This site on an HdeA/HdeB family protein poses a mixed chemical problem. Its largely helical surface sets acidic side chains beside exposed leucine, valine and methionine, so a binder must cover nonpolar patches without leaving nearby charges buried and unpaired.

Target sequence: MRAIILALTMAMTTSSAMADETDDSHRLAVSGRDDYWNCLAREFPRESNKGLSERDFGALIAGACPSERQNFRVALVDFLGLQFPNNEAGANMTTANNAIALAQKDIVTAFARRRAAAK

Starting nanobody sequence: QVQLQESGGGLVQAGGSLRLSCAASGFTVKYTSWGWYRQAPGKEREFVAWIYSSGSREYADSVKGRFTISRDNAKNTVYLQMNSLKPEDTAVYYCARPRNDGGRLRLYWGQGTQVTVSS

Predicted structure:
């Protein structure tokens, strides 16, 4: 009886520590996504940007918010590595970069629609 | 509260090597990623290298093949081995680690260590 209880306690302690880390990293990845998106969204209404072509705005957005972009990439790659420990090293980076590119595409699409409507 | 202390900076001739260390102290830090940024005079702080919780590593293009990041989780320490140093690598090097600041992703920063590469 007591040996079984001790063994279960040790096993649960190890499992609990890993689950806590994954949950923490998920929260940081969500925060990083939201911070990056909110930072990109600040570029959308800027008056200095209204004269840009869609291509030039896309280039601006690709370089925008470099700290938030890197924080999001770091947090998302970290979470994916913990959630999917058997993924190859480059797969998680590719997933994170695709998520970044999607956020950029969304704000550029909104810009192009507003620019077209202003004509 | 977590404190980060860098060490190992100094003056070195071009082509030389240095090894930076960053030790974390304070409360126990769970499994997380951390890495290095640098700031040259008159420039913005830039990304150098990162090691993720999974063990995956990322480098800025300017340092790939010359710099190697590693860590010792038992010692709460991250290292940056810098080989084939160039004058362009002259900067203050900062250790960085993510933190959850009221639901927002922020970075802990160290005090920095000066690296000066003479030609």
């Amino acid at each position: 009886m007591r040996a079984i209880i001790l063994a279960l306690t040790m096993a649960m302690t190890t499992s609990s520590a890993m689950a806590d880390e994954t949950d923490d990293s998920h929260r940081l990845a969500v925060s990083g996504r939201d911070d990056y998106w909110n930072c990109l969204a600040r570029e959308f209404p800027r008056e200095s940007n209204k004269g840009l072509s869609e291509r030039d705005f896309g280039a601006l957005i690709a370089g925008a918010c470099p700290s938030e972009r890197q924080n999001f990439r770091v947090a998302l790659v970290d979470f994916l590595g913990l959630q999917f420990p058997n993924n190859e090293a480059g797969a998680n980076m590719t997933t994170a970069n695709n998520a970044i590119a999607l956020a950029q595409k969304d704000i550029v699409t909104a810009f192009a629609r507003r620019r077209a409507a202003a004509k | 509260q977590v404190q980060l202390q860098e060490s190992g900076g100094g003056l070195v001739q071009a082509g030389g090597s240095l090894r930076l260390s960053c030790a974390a102290s304070g409360f126990t830090v769970k499994y997380t990623s951390w890495g290095w940024y640098r700031q040259a005079p008159g420039k913005e702080r830039e990304f150098v290298a990162w090691i993720y919780s999974s063990g995956s590593r990322e480098y800025a293009d300017s340092v790939k093949g010359r710099f190697t990041i590693s860590r010792d989780n038992a010692k709460n320490t991250v290292y940056l081995q810098m080989n084939s140093l160039k004058p362009e690598d002259t900067a203050v090097y900062y250790c960085a680690r993510p933190r959850n600041d009221g639901g927002r992703l922020r970075l802990y920063w160290g005090q920095g260590t000066q690296v000066t590469v003479s030609s």

Numbering is sequential along each chain, not by an antibody scheme, and residues are the binder's unless marked as the target's. However plausible, all structures and binding effects here are computed, not measured.

## Step 1: Ser33 and Ser53

The double substitution p.Ser33Val/p.Ser53Gly alters CDR1 and CDR2. Ser33 grazes target Val74 and Asp78, while Ser53 hydrogen-bonds to that aspartate and touches target Leu82. There is reason to expect much weaker binding, so the starting design remains the current lead. No reliable pose emerges; lost hydrogen bonding may contribute, but neither change can be singled out.

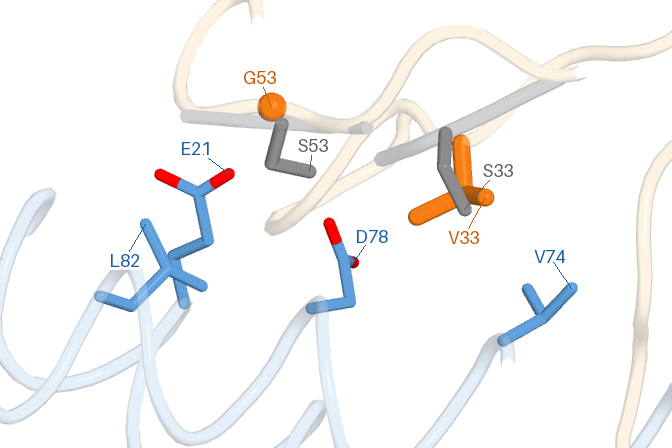
The p.Ser33Val/p.Ser53Gly variant on the earlier pose, with old side chains gray, new ones orange, and target Glu21, Val74, Asp78 and Leu82 blue. These views use one predicted model apiece and draw its polar contacts as dashes; some don't hold up in repeat predictions, and the text doesn't count them.

## Step 2: Ser53

Here p.Ser53Arg replaces only the serine bonded to target Asp78. Predicted target engagement improves greatly, and this becomes the current lead. Arg53 rests against target Leu82, Glu58 trades target Met93 for a hydrogen bond to target Gln70, and Tyr31 leaves target Glu21. A positive charge probably suits these acidic surroundings.

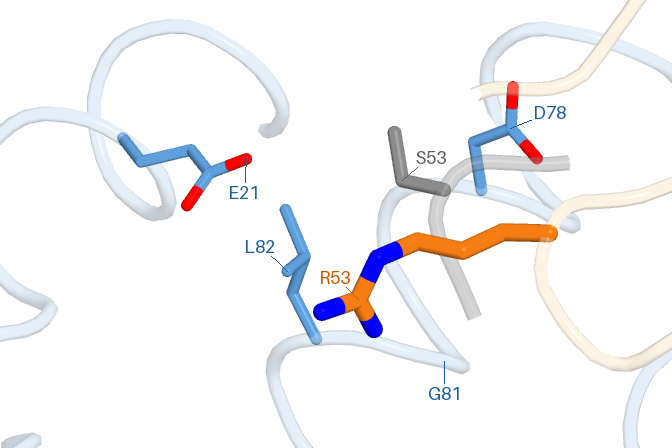
The p.Ser53Arg site with target Glu21, Asp78, Gly81 and Leu82.

## Step 3: Ser54

In CDR2, p.Ser54Asp changes a serine that now has no stable partner. Following this substitution, the target is predicted to be bound better, and Asp54 is carried forward. It hydrogen-bonds to target Asn92, plausibly because a carboxylate is a good acceptor for that amide. Tyr52 also gains contacts with target Gln70 and Arg73, and Arg104 with target Ser31.

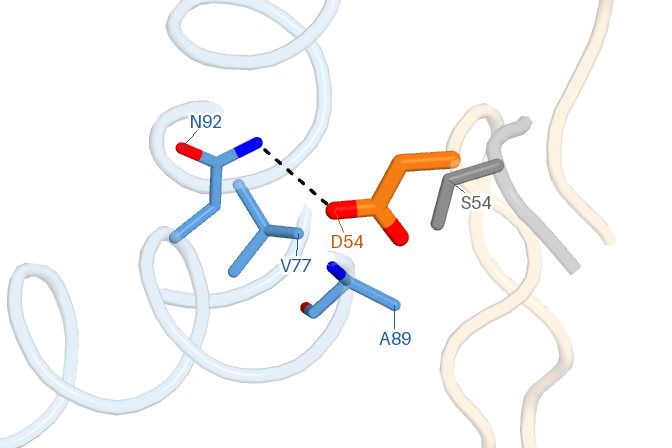
The p.Ser54Asp site with target Val77, Ala89 and Asn92.

## Step 4: Asn100

In CDR3, p.Asn100Tyr enlarges a residue lying against target Leu28. Binding is expected to be much weaker than the current lead's. Tyr100 keeps that contact, while Arg104 loses its hydrogen bond to target Ser31. The ring may disturb the loop, though the contacts hardly explain so large a drop.

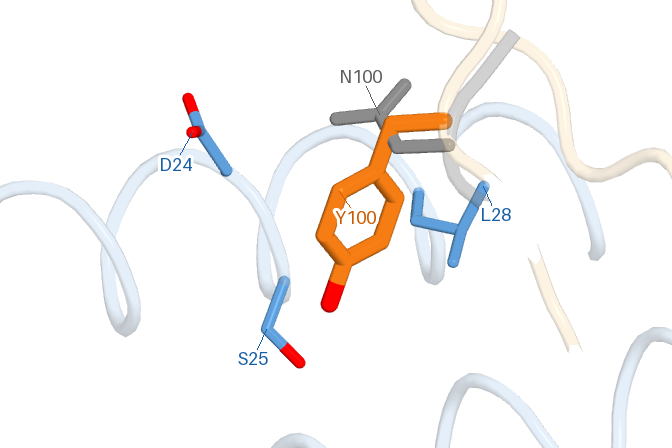
The p.Asn100Tyr site with target Asp24, Ser25 and Leu28.

## Step 5: Tyr31 and Ser56

The pair p.Tyr31Thr/p.Ser56Thr replaces a CDR1 tyrosine without lasting contacts and a CDR2 serine that brushes target Val77, Ala89 and Met93. Modelled engagement improves, and both enter the current lead. Thr31 finds no regular partner, whereas Thr56 settles against target Met93. Its added methyl may suit methionine, but the two effects are not separated.

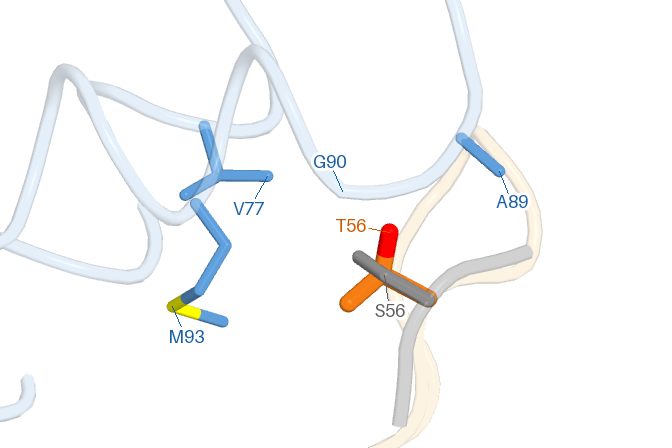
The p.Ser56Thr site with target Val77, Ala89, Gly90 and Met93.

## Step 6: Thr56

Next, p.Thr56Tyr replaces the threonine touching target Met93. Afterwards, the target is predicted to be bound about as well as by the current lead, so Thr56 stays. Tyr56 reaches target Gly90 and Met93, but Glu58 loses its packing against target Arg73, perhaps offsetting the added surface.

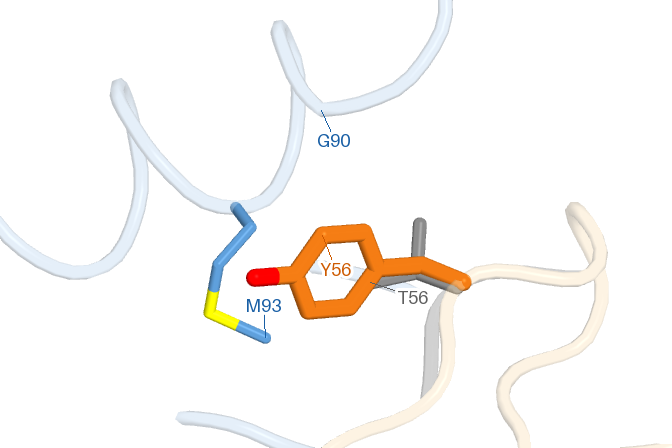
The p.Thr56Tyr site with target Gly90 and Met93.

## Step 7: Thr31

With p.Thr31Lys, a charge arrives at a position lacking persistent contacts. There is reason to expect neither stronger nor weaker binding, and Thr31 stays. Lys31 also finds no steady partner, suggesting that positive charge adds little merely by being near an acidic surface.

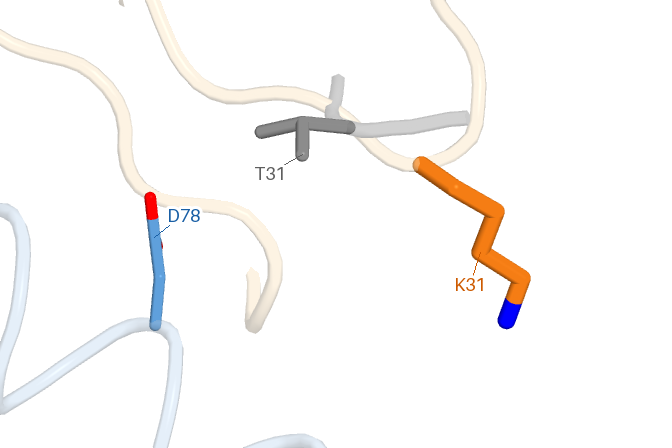
The p.Thr31Lys site with target Asp78.

## Step 8: Asn100

The substitution p.Asn100Trp puts an indole where asparagine meets target Leu28. Computed engagement falls far below the current lead's. Trp100 touches the same leucine, and Glu58 no longer lies against target Arg73. As with tyrosine, the bulk gains no partner and may strain CDR3.

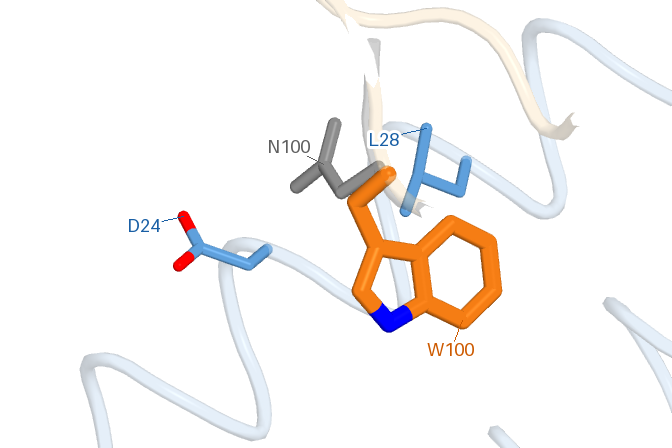
The p.Asn100Trp site with target Asp24 and Leu28.

## Step 9: Tyr52 and Glu58

In CDR2, p.Tyr52Leu/p.Glu58Asp shortens two residues that hydrogen-bond to target Gln70 and touch target Arg73 and Met93. Tyr52 also covers target Val74 and Val77, and Glu58 forms a salt bridge with the arginine. Following these changes, the target is predicted to be bound far worse than by the current lead. Leu52 retains only the valines, and Asp58 the bridge and methionine. Losing both bonds to the glutamine may matter, despite contacts gained elsewhere.

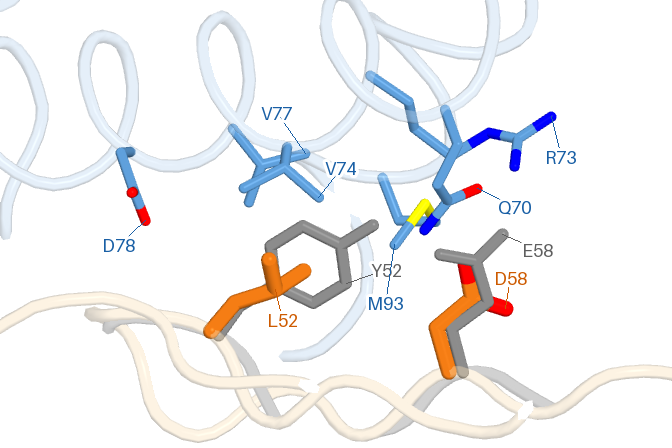
The p.Tyr52Leu/p.Glu58Asp sites with target Gln70, Arg73, Val74, Val77 and Met93.

## Step 10: Tyr52

Alone, p.Tyr52Val removes the ring spanning target Gln70, Arg73, Val74, Val77 and Met93. Much weaker binding than the current lead's is expected. Val52 reaches only target Val77, and Asp54 loses its bond to target Asn92. A small hydrophobe apparently cannot replace tyrosine's reach and hydroxyl.

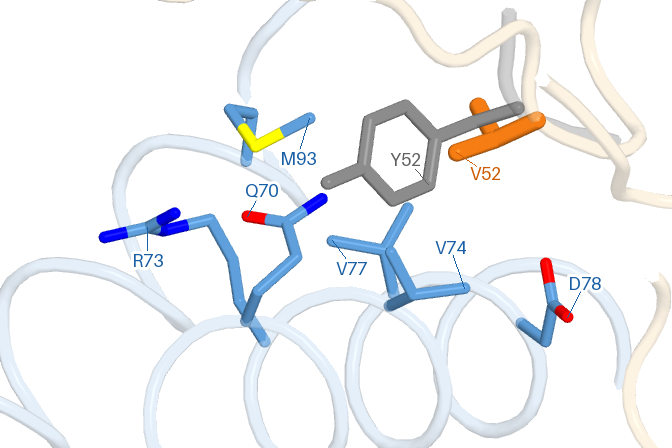
The p.Tyr52Val site with target Gln70, Arg73, Val74, Val77 and Met93.

## Step 11: Arg104

In CDR3, p.Arg104Tyr removes a salt bridge to target Asp35. Predicted engagement is comparable to that of the current lead, which keeps Arg104. Tyr104 lies against target Ser31 and Asp35, and the Gly103 backbone bonds to that serine. Arg106 takes over the salt bridge, which probably compensates.

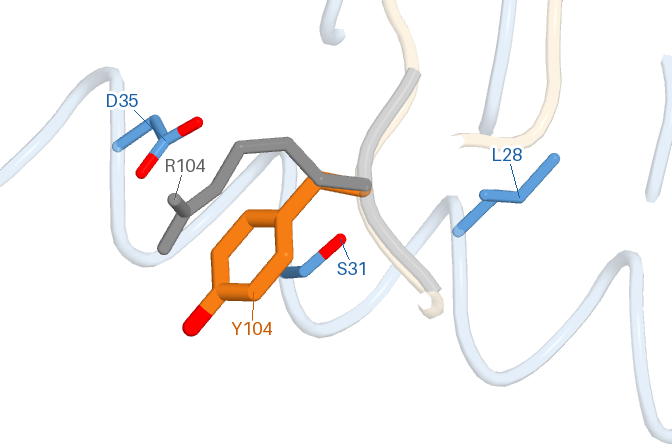
The p.Arg104Tyr site with target Leu28, Ser31 and Asp35.

## Step 12: Ser33

The substitution p.Ser33Arg replaces a serine now hydrogen-bonded to target Asp78. Following it, the target is expected to be bound far worse than by the current lead. Arg33 forms salt bridges with target Glu21 and Asp78, but Arg53 loses its own bridge to that glutamate, and Tyr52 leaves target Gln70 and Arg73. The long side chain seems to displace more useful interactions.

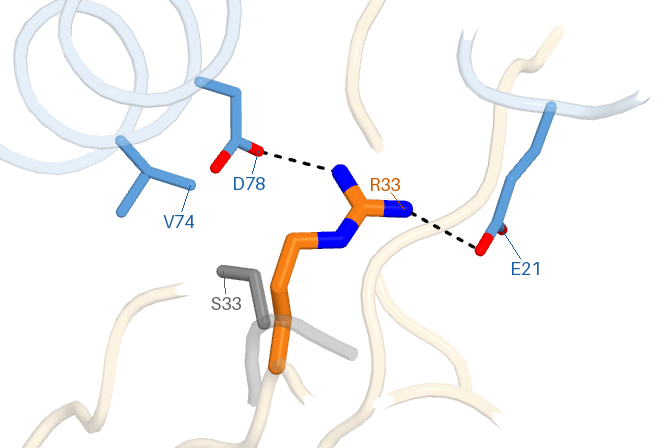
The p.Ser33Arg site with target Glu21, Val74 and Asp78.

## Step 13: Tyr52

With p.Tyr52Glu, a carboxylate replaces the ring covering target Val74, Val77 and Met93. There is reason to expect far weaker binding than the current lead's. The variant has no dependable pose. A likely cause is lost packing, compounded by placing charge over a nonpolar patch near target Asp78.

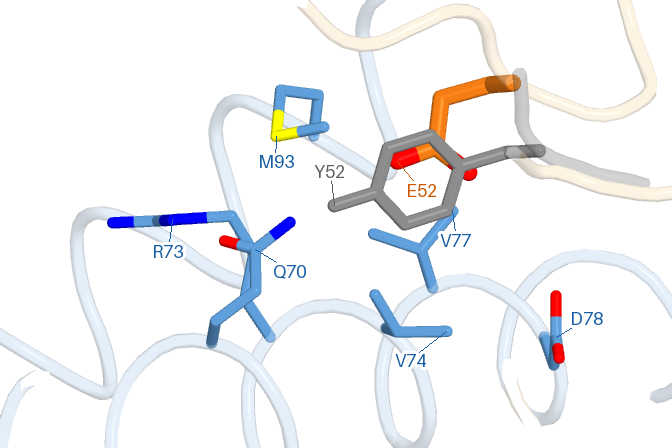
The p.Tyr52Glu site with target Gln70, Arg73, Val74, Val77, Asp78 and Met93.

## Step 14: Glu58

By itself, p.Glu58Asp shortens the acid contacting target Gln70, Arg73 and Met93. Modelled engagement is about level with the current lead's, and Glu58 stays. Asp58 keeps the salt bridge and methionine contact, so the bond to the glutamine looks dispensable here. This points to Leu52, alone or in combination, as the liability in step 9.

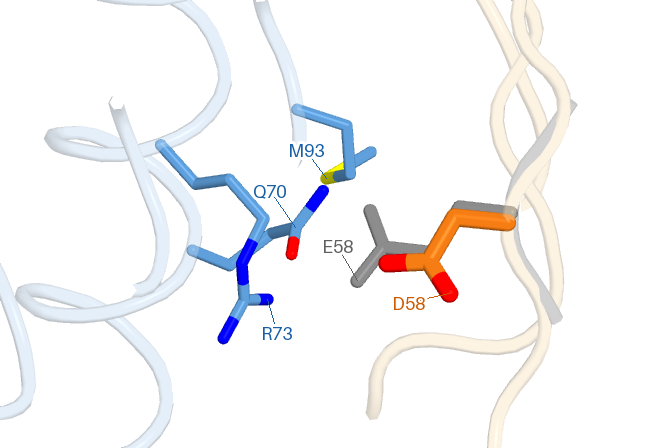
The p.Glu58Asp site with target Gln70, Arg73 and Met93.

## Step 15: Ser33 and Glu58

The pair p.Ser33Ile/p.Glu58Tyr removes the hydroxyl bonded to target Asp78 and the acid paired with target Arg73. Afterwards, the target is predicted to be bound far worse than by the current lead. The binder shifts, with Ile33 against target Val74, Val77 and Asp78, and Tyr58 against target Ala89, Gly90 and Met93. Tyr52 loses target Gln70 and Arg73. The original polar contacts may set the orientation, though either substitution could be responsible.

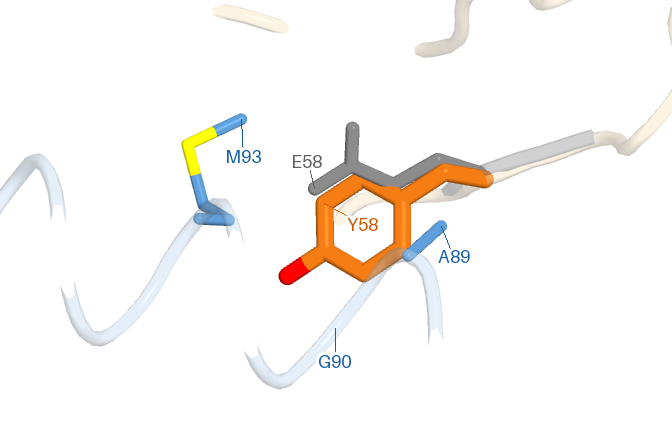
The p.Glu58Tyr site with target Ala89, Gly90 and Met93, the earlier binder laid onto the new pose.

## Step 16: Gly103

In CDR3, p.Gly103Leu adds a side chain where glycine skims target Arg27, Leu28 and Ser31. Computed engagement drops sharply relative to the current lead. Leu103 makes a backbone hydrogen bond to target Ser31, but Tyr52 loses target Gln70 and Arg73, and Arg53 its backbone bond to target Asp78. Glycine's small size or flexibility may let both loops seat together.

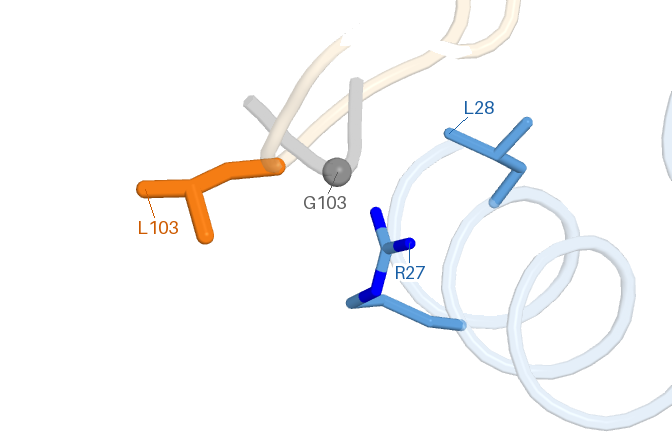
The p.Gly103Leu site with target Arg27 and Leu28.

## Step 17: Asn100

The substitution p.Asn100Phe swaps the amide beside target Leu28 for a nonpolar ring. Following it, the target is expected to be bound far worse than by the current lead. Phe100 touches target Arg27 and Leu28, while Leu105 gains target Leu28 and Ser31 but leaves target Ala75. All three aromatics fare poorly, suggesting that bulk here unsettles CDR3.

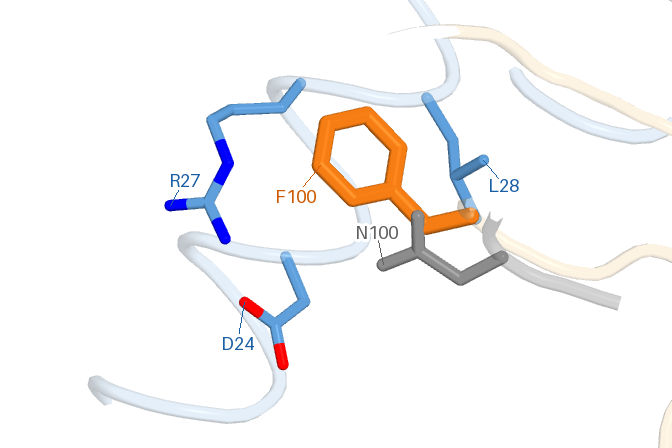
The p.Asn100Phe site with target Asp24, Arg27 and Leu28.

## What the predictions favor

The best design of the series carries p.Tyr31Thr/p.Ser53Arg/p.Ser54Asp/p.Ser56Thr. It is predicted to bind far better than the start, with a confidently modelled interface.

Its sequence: QVQLQESGGGLVQAGGSLRLSCAASGFTVKTTSWGWYRQAPGKEREFVAWIYRDGTREYADSVKGRFTISRDNAKNTVYLQMNSLKPEDTAVYYCARPRNDGGRLRLYWGQGTQVTVSS

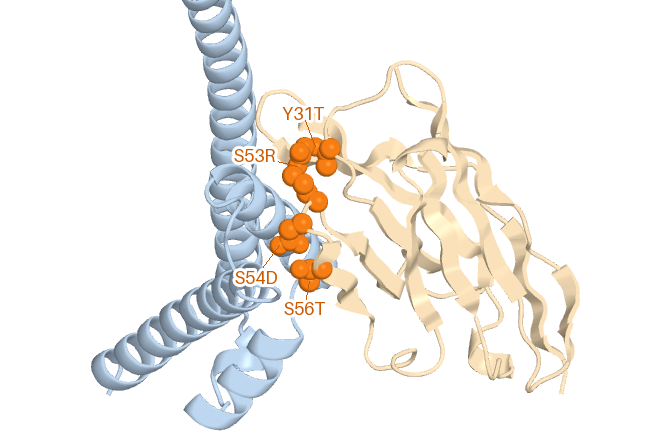
The whole complex, with the target pale blue, the binder pale orange and side chains differing from the start as orange spheres.

The predictions favor an interface built around CDR2. Tyr52 covers target Val74, Val77 and Met93 while hydrogen-bonding to target Gln70. Arg53 pairs with target Glu21 and lies along target Asp78 and Leu82. Around them, the models favor an acceptor at 54 for target Asn92, threonine or tyrosine at 56 against target Met93, and either acid at 58 facing target Arg73.

Beyond CDR2, they favor compact residues: Ser33 bonded to target Asp78, Asn100 beside target Leu28, and Gly103. Position 31 accepts threonine or lysine, and 104 arginine or tyrosine, with a CDR3 arginine reaching target Asp35 either way.

They argue against aliphatic or acidic replacements at 52, aromatics at 100, leucine at 103 and arginine at 33. Branched hydrophobes at 33 are also suspect, though tested only in pairs. New local contacts tend not to help predicted binding when they cost CDR2 its existing ones.